Sequence changes in a minibinder against a Nocardiopsis NUDIX hydrolase

The target was a NUDIX hydrolase from an unclassified Nocardiopsis.

Target sequence: MSDPVIDLCVVLFREDGWVLLGERQNTGFQDGRYAIPGGGLEPGESVAQGAARELYEEVGVTVDPDTLHCAHVTHHRAPNGRTRIGFFFTAPEWEGTPVNREPHLCARLAWKDPDDLPENTIPFAADVIARIRAGERFSAHGWD

Starting minibinder, the first parent: MSEEERRKREYSRRLFKMLWHNRDYSGLSEEEILQKVKDYMVEEGLSDDVILELLKEFVAEMNR

In silico complex, binder last:
């Protein structure tokens, strides 16, 4: 039995409440749609360290992993039966200005109003953002 | 190697890692993933020798 896949994200909320999203391209999955930037856990790091690393690699901003708040955890059962666990952190502050560091996989970064997300936002991402804003700490997907 | 080639190699590795990490969502097979990364590398103008080298690296990673 294989270990669950671990997904790591830092969800950036601007002072006005807008959330940072990235439009996928050339990934073969949900291209043309807005997603929360993130990636996978790598050997030798904690989930907070990995979330901070992915944020810098994709968006170019720096956070101290020890300041991250784990706002939401997802327990997802993929159609093929493989389990995924997603850690969604928020950051009280960060250094630097967001910049698209992966132009081959991300068409643009954009601040979006969470009360009026683009229609091409990935439904899972929109759901997680709404749950974070509502103060929900956990959600399960694909277990029914 | 040139800076341009180093960047293309890095982008190819990031593409492979992203496709491999998310294969549960996409439903792509191992062969489809390798073909997509290969197509990217060909379009970017990487030499046949570099493409073969990277594909061997990716296959090795898939087998870990």
């Amino acid at each position: 039995m294989s270990d669950p896949v671990i997904d790591l994200c830092v969800v950036l909320f601007r002072e006005d409440g807008w959330v940072l999203l990235g439009e996928r391209q050339n990934t073969g999955f949900q291209d043309g749609r807005y997603a929360i930037p993130g990636g996978g856990l790598e050997p030798g790091e904690s989930v907070a360290q990995g979330a901070a690393r992915e944020l810098y690699e994709e968006v170019g901003v720096t956070v101290d992993p020890d300041t991250l708040h784990c706002a939401h955890v997802t327990h997802h059962r993929a159609p093929n039966g493989r389990t995924r666990i997603g850690f969604f952190f928020t950051a009280p502050e960060w250094e630097g200005t967001p910049v698209n560091r992966e132009p081959h996989l991300c068409a643009r970064l954009a601040w979006k109003d969470p009360d009026d997300l683009p229609e091409n936002t990935i439904p899972f991402a929109a759901d997680v953002i709404a749950r974070i804003r509502a103060g929900e700490r956990f959600s399960a997907h694909g277990w029914d | 190697m040139s800076e341009e080639e180093r960047r293309k190699r890095e982008y190819s590795r990031r593409l492979f890692k992203m496709l491999w990490h998310n294969r549960d969502y996409s439903g792509l097979s191992e062969e489809e993933i390798l073909q997509k990364v290969k197509d990217y590398m060909v379009e970017e103008g990487l030499s046949d020798d570099v493409i073969l080298e990277l594909l061997k690296e990716f296959v090795a990673e898939m087998n870990r």

All structures and binding outcomes were computed rather than measured, reflecting how a predictive model judged each mutant's interface.

1. The mutant K17Y, D24A, Y25D underperformed the parent in silico and was dropped. On binder helix 1, D24 had formed a salt bridge with target R84 and a hydrogen bond with N80, while Y25 had rested against target F29, H76 and R84. Binder K17 had only grazed target E42. The mutant could not be placed reliably, but losing the carboxylate at 24 or the ring at 25 may have mattered.

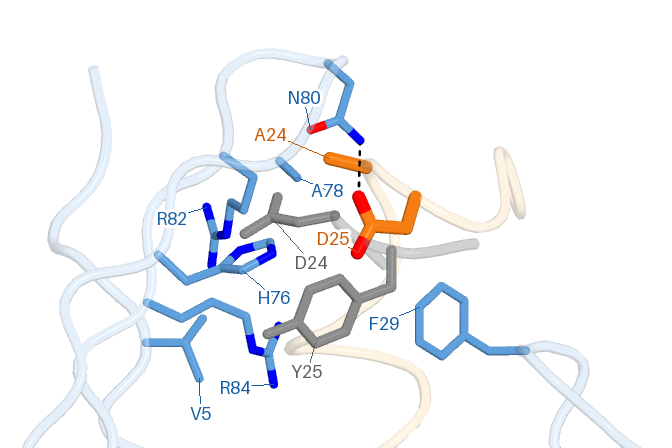
Binder D24A and Y25D near target F29, N80 and R84, with old side chains gray, new ones orange and target residues blue. Dashes in these pictures mark polar contacts in a single prediction; the description keeps to bonds found in a majority of the models.

2. Combining D24M with Y40W was computed to be unfavorable, and the parent was kept. Methionine could not replace the charge pairing of binder D24 with target R84, and tryptophan added bulk on helix 2, where Y40 had brushed target H104. No dependable binding mode emerged to distinguish these explanations.

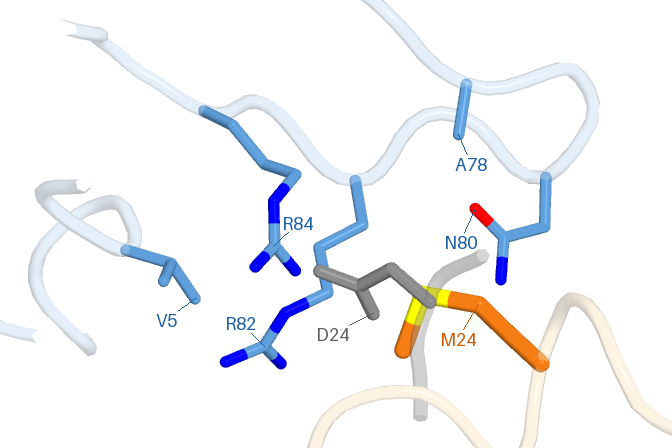
Binder D24M beside target N80, R82 and R84.

3. With Y25K and K36E, the binder was predicted to bind more weakly, so the pair was not retained. The first change removed the ring lying against target F29 and H76. The second reversed a charge on helix 2, at a position with no consistent target contact. The mutant's placement was uncertain, leaving the cause open.

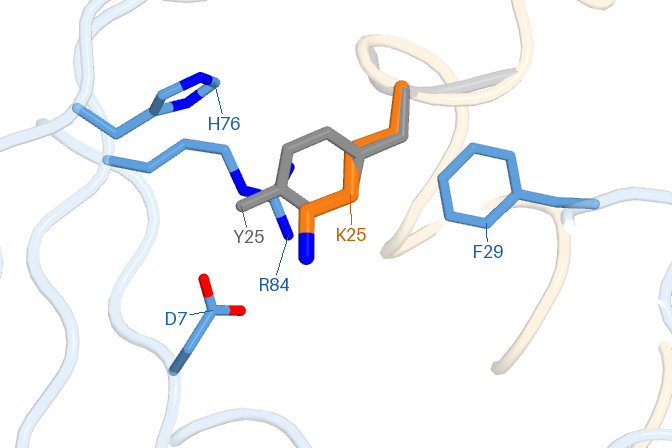
Binder Y25K, overlaid on the parent's pose, near target F29, H76 and R84.

4. The mutant L15M, Y25K outperformed the parent in silico and replaced it. On helix 1, M15 settled against target H104 and L105, which leucine had hardly reached. Binder K25 lay along target F29 and R84, despite sharing the arginine's charge. Binder H21 gained contact with target V5 but lost a backbone hydrogen bond to R84, and binder D24 lost target A78 and N80. The longer, flexible methionine may have improved packing, although this comparison did not separate the changes.

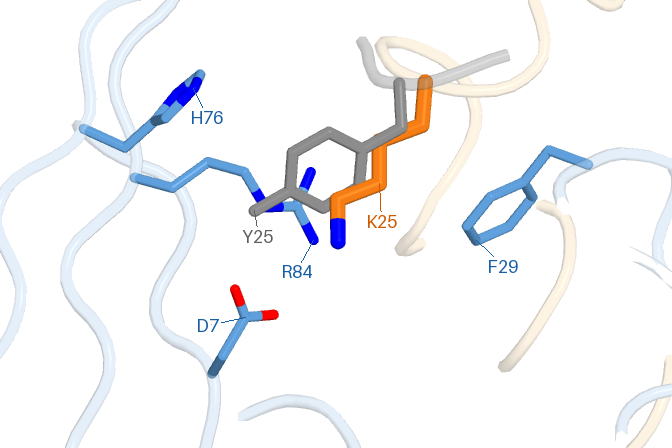
Binder Y25K among target D7, F29, H76 and R84.

5. Together, Y11T, R14L and K17S were computed to be strongly unfavorable and were discarded. In the parent's helix 1, Y11 had leaned on target P103 and H104, R14 had formed a salt bridge with target E102, and K17 another with target E42. No reliable complex was obtained, plausibly because the ring and both positive charges disappeared at once.

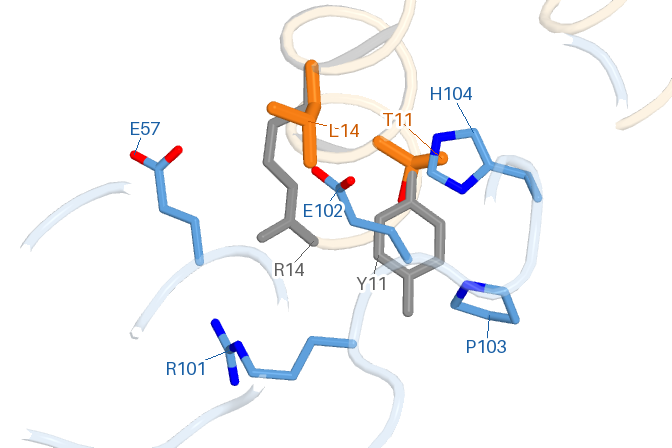
Binder R14L and Y11T, superposed on the parent's pose, near target E57, E102 and H104.

6. The pair M15L and K25P underperformed in silico, leaving the parent in place. Binder M15 had contacted target H104 and L105, and binder K25 target F29 and R84. Proline lacks lysine's reach and could have distorted the end of helix 1, but the new contacts were unresolved and the return to leucine may also have contributed.

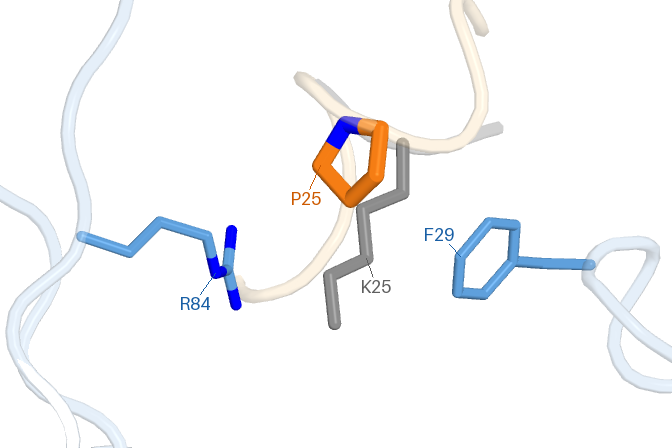
Binder K25P next to target F29 and R84.

7. Much weaker binding was predicted for R14S with Y40D, and neither was kept. Serine was probably too short to replace the hydrogen bonds from binder R14 to the backbone of target E57 and R101, and had no charge for E102. Aspartate removed the binder ring that now lay against target H104. The mutant had no well-defined position on the target.

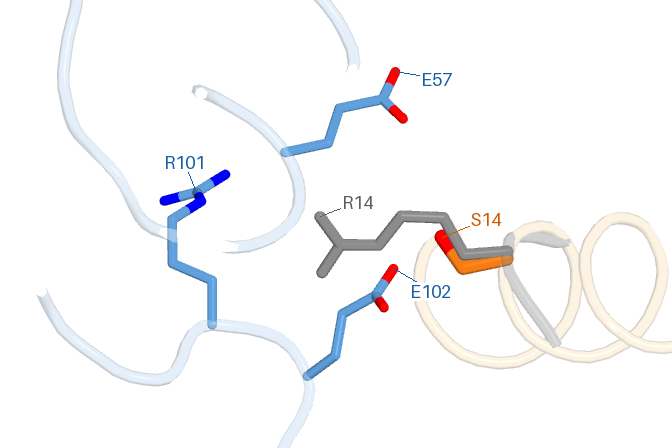
Binder R14S, laid onto the parent's pose, with target E57, R101 and E102.

8. The mutant D24G, Y40Q underperformed by a wide margin in silico and was set aside. Glycine deleted the carboxylate paired with target R84 and may have loosened helix 1, while glutamine replaced the aromatic surface facing target H104. Without a trustworthy model of the complex, both remained possible causes.

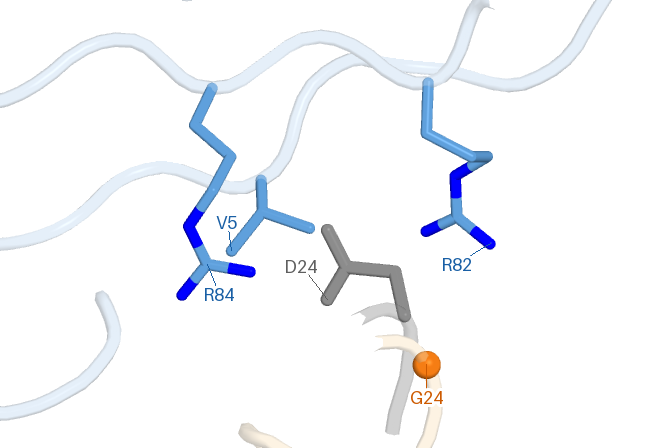
Binder D24G near target V5, R82 and R84.

9. Introducing K17I, L19T and Y40D was computed to be highly unfavorable, and the parent stood. These binder positions had supplied, respectively, the salt bridge to target E42, packing from helix 1 against T27, and packing against H104. The mutant's orientation was unclear, but the loss of a matched charge and of nonpolar surface offered a likely explanation.

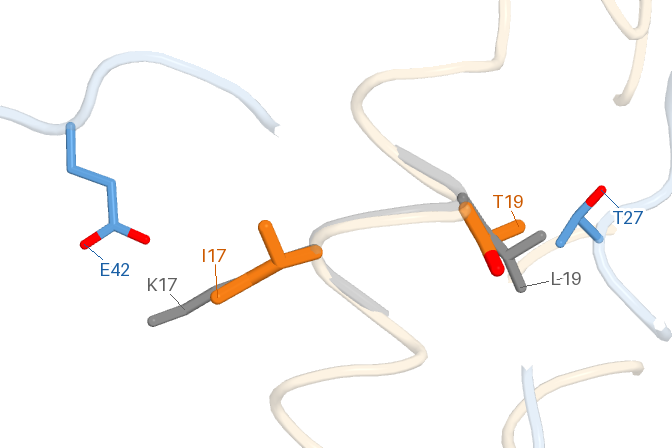
Binder L19T and K17I, overlaid on the parent's pose, beside target T27 and E42.

10. The mutant R14K, H21K, K25G was predicted to bind far more weakly and was not carried forward. On helix 1, H21 had fitted against target V5, G39 and G40 and hydrogen-bonded to D7 and R84, a role that lysine might fill poorly. Binder position 14 kept its charge but lost arginine's branched hydrogen-bonding group, and position 25 lost its side chain. The resulting contacts could not be assigned.

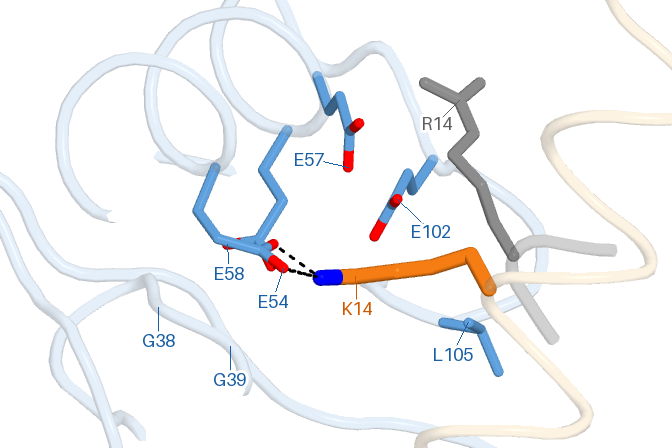
Binder R14K with target E54, E57, E58 and E102.

11. The single reversion K25Y underperformed in silico, so lysine stayed. Tyrosine added packing against target H76 and A78, and binder D24 gained a hydrogen bond to target N80 and a salt bridge with R82. These richer contacts did not explain the result, but the comparison isolated a predicted preference for lysine in this background.

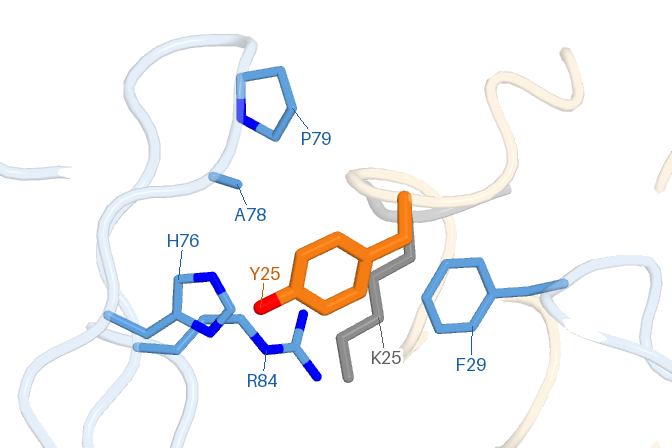
Binder K25Y among target F29, H76, A78 and R84.

12. With M18R alone, the binder was predicted to bind much more tightly, and it became the parent. Methionine at this helix 1 position had touched target T27 and L105. Arginine kept the L105 contact and formed salt bridges with target E54, E57, E58 and E102. Placing a long, positive side chain in this acidic cluster apparently outweighed the loss of a hydrogen bond between binder H21 and target R84.

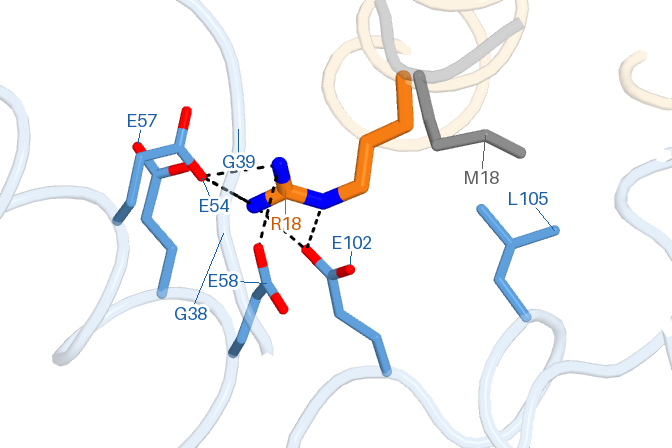
Binder M18R with target E54, E57, E58, E102 and L105.

13. The combination R18H, L19S, L28K was computed to be very unfavorable and was rejected. Histidine, shorter and mostly neutral, was unlikely to sustain the salt bridges from binder R18 to the target's glutamates. Serine offered less surface to target T27, while L28, in a binder loop, had only skimmed target T27 and G28. No secure placement was available to check this reading.

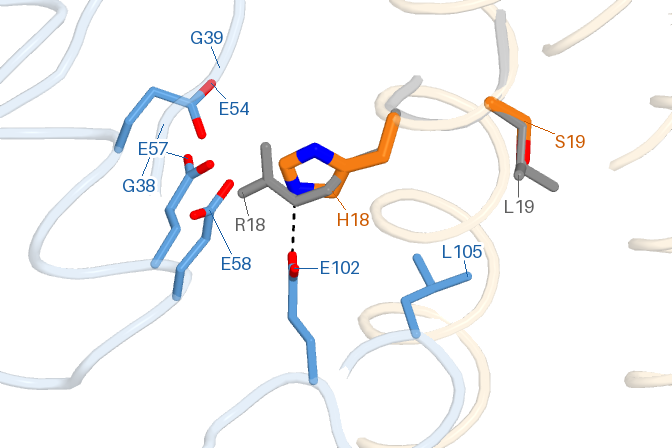
Binder R18H and L19S, shown with target E58, E102 and L105.

14. The changes E10R, N22E and K36R were computed to be favorable together, and all entered the parent. On helix 1, position 22 exchanged a hydrogen bond to target R84 for a salt bridge with target R24, a plausible source of the gain. Binder R10 approached the like-charged target R101, and position 36 lost its hydrogen bond to target N26. Meanwhile, binder R14 took over the salt bridge to target E54 from R18. No individual change could be credited.

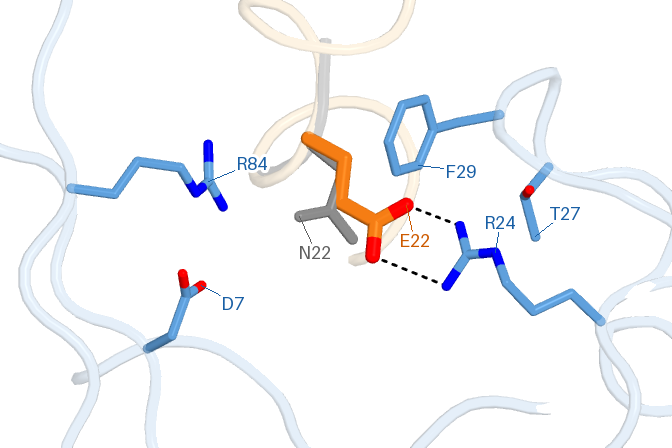
Binder N22E near target R24, T27 and R84.

15. The mutant M15Q, E22I, L28M greatly underperformed in silico and was dropped. Isoleucine rested on target T27 but gave up the salt bridge with R24. Glutamine contacted target H104 and L105, putting a polar amide beside that leucine, and binder position 28 stayed peripheral. The added packing seemingly could not compensate for poorer chemical matching.

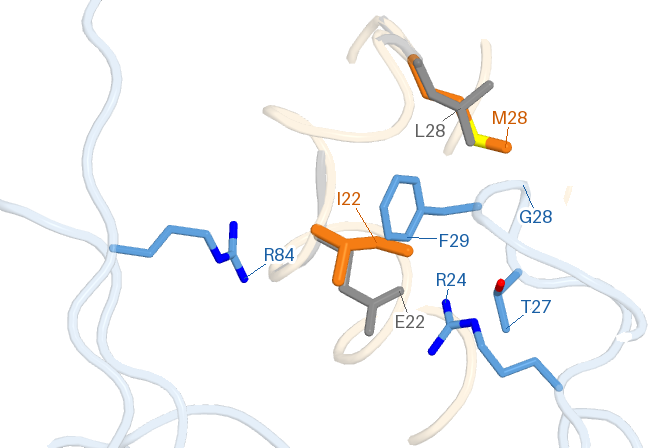
Binder E22I and L28M beside target R24, T27 and G28.

16. Far weaker binding was predicted for R14K, R18K and E22S, so the parent was retained. Binder K14 preserved the salt bridges to the target's acidic cluster, whereas K18 held target E58 but lost E102. Binder S22 no longer paired with target R24. Those missing charge pairs may have caused the decline, though the effect of the lysines was not separable from that of the serine.

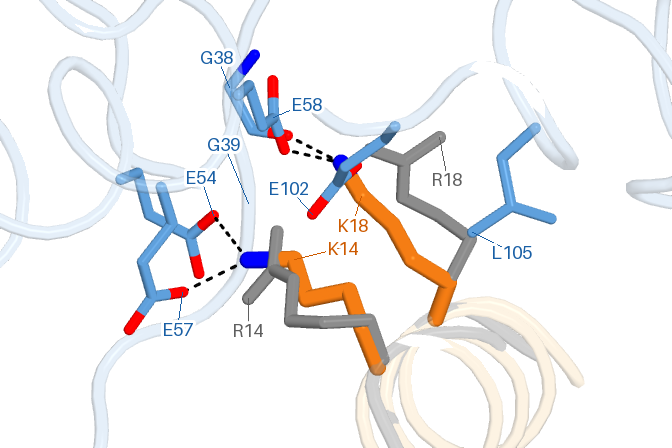
Binder R14K and R18K with target E54, E57, E58 and E102.

17. The mutant S29T, Y40F, K56E outperformed the parent in silico and succeeded it. Phenylalanine lay against target H104 as tyrosine had, suggesting that the hydroxyl was dispensable. Binder positions 29, in a loop, and 56, on helix 3, made no persistent target contact before or after. The contacts therefore left the gain unexplained.

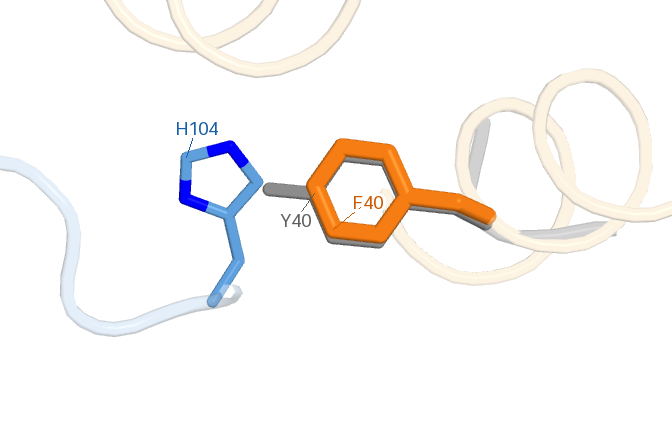
Binder Y40F next to target H104.

18. Pairing Y11L with R14N was computed to be unfavorable, and the parent was unchanged. Leucine lost the packing against target P103 and H104 and the backbone hydrogen bond to H104. Asparagine only brushed target E57 and E102, forming no salt bridges, and binder R18 lost a hydrogen bond to the backbone of target G38. These losses probably outweighed new packing by binder M15 and S26.

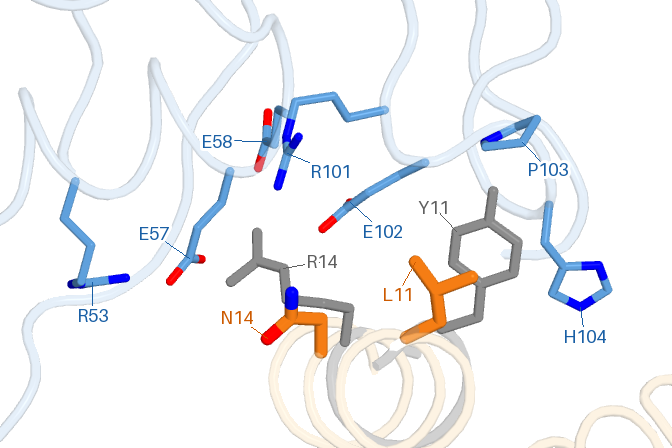
Binder R14N and Y11L near target E57, E102, P103 and H104.

Mutant 17 was the best design overall and was predicted to bind much more tightly than the start, with a confidently modelled interface. It carried E10R, L15M, M18R, N22E, Y25K, S29T, K36R, Y40F and K56E.

Final sequence: MSEEERRKRRYSRRMFKRLWHERDKSGLTEEEILQRVKDFMVEEGLSDDVILELLEEFVAEMNR

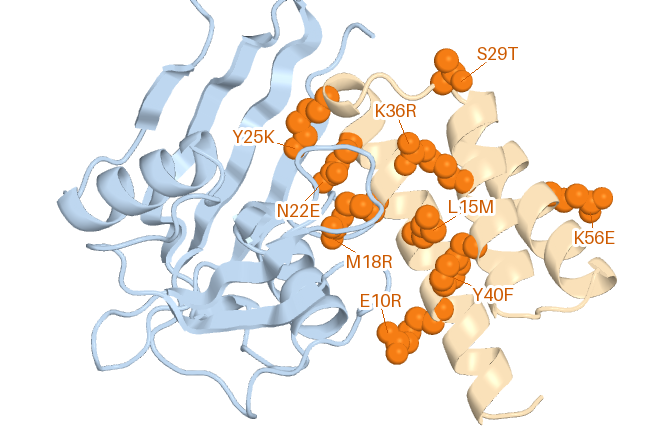
The final complex, with the target pale blue, the binder pale orange and side chains that differ from the start as orange spheres.

The predictions favored an interface carried by binder helix 1, with charges matched to each patch of the target. Arginines at 14 and 18 suited the cluster of target E54, E57, E58 and E102, with the clearest evidence at 18. Binder K17 paired with target E42, while acidic residues at 22 and 24 met target R24 and R84. At 25, lysine was preferred to tyrosine despite the nearby positive charge.

Around these charges, the favored models placed aromatic rings at binder positions 11 and 40 against target H104, methionine at 15 against L105, leucine at 19 against T27, and histidine at 21 beside target D7, G39 and G40. The predictions disfavored shortening or neutralizing the arginines at 14 and 18, removing the acids at 22 and 24, stripping the rings at 11 and 40, and putting glycine or proline near the end of helix 1, although each of these was tested only alongside other changes.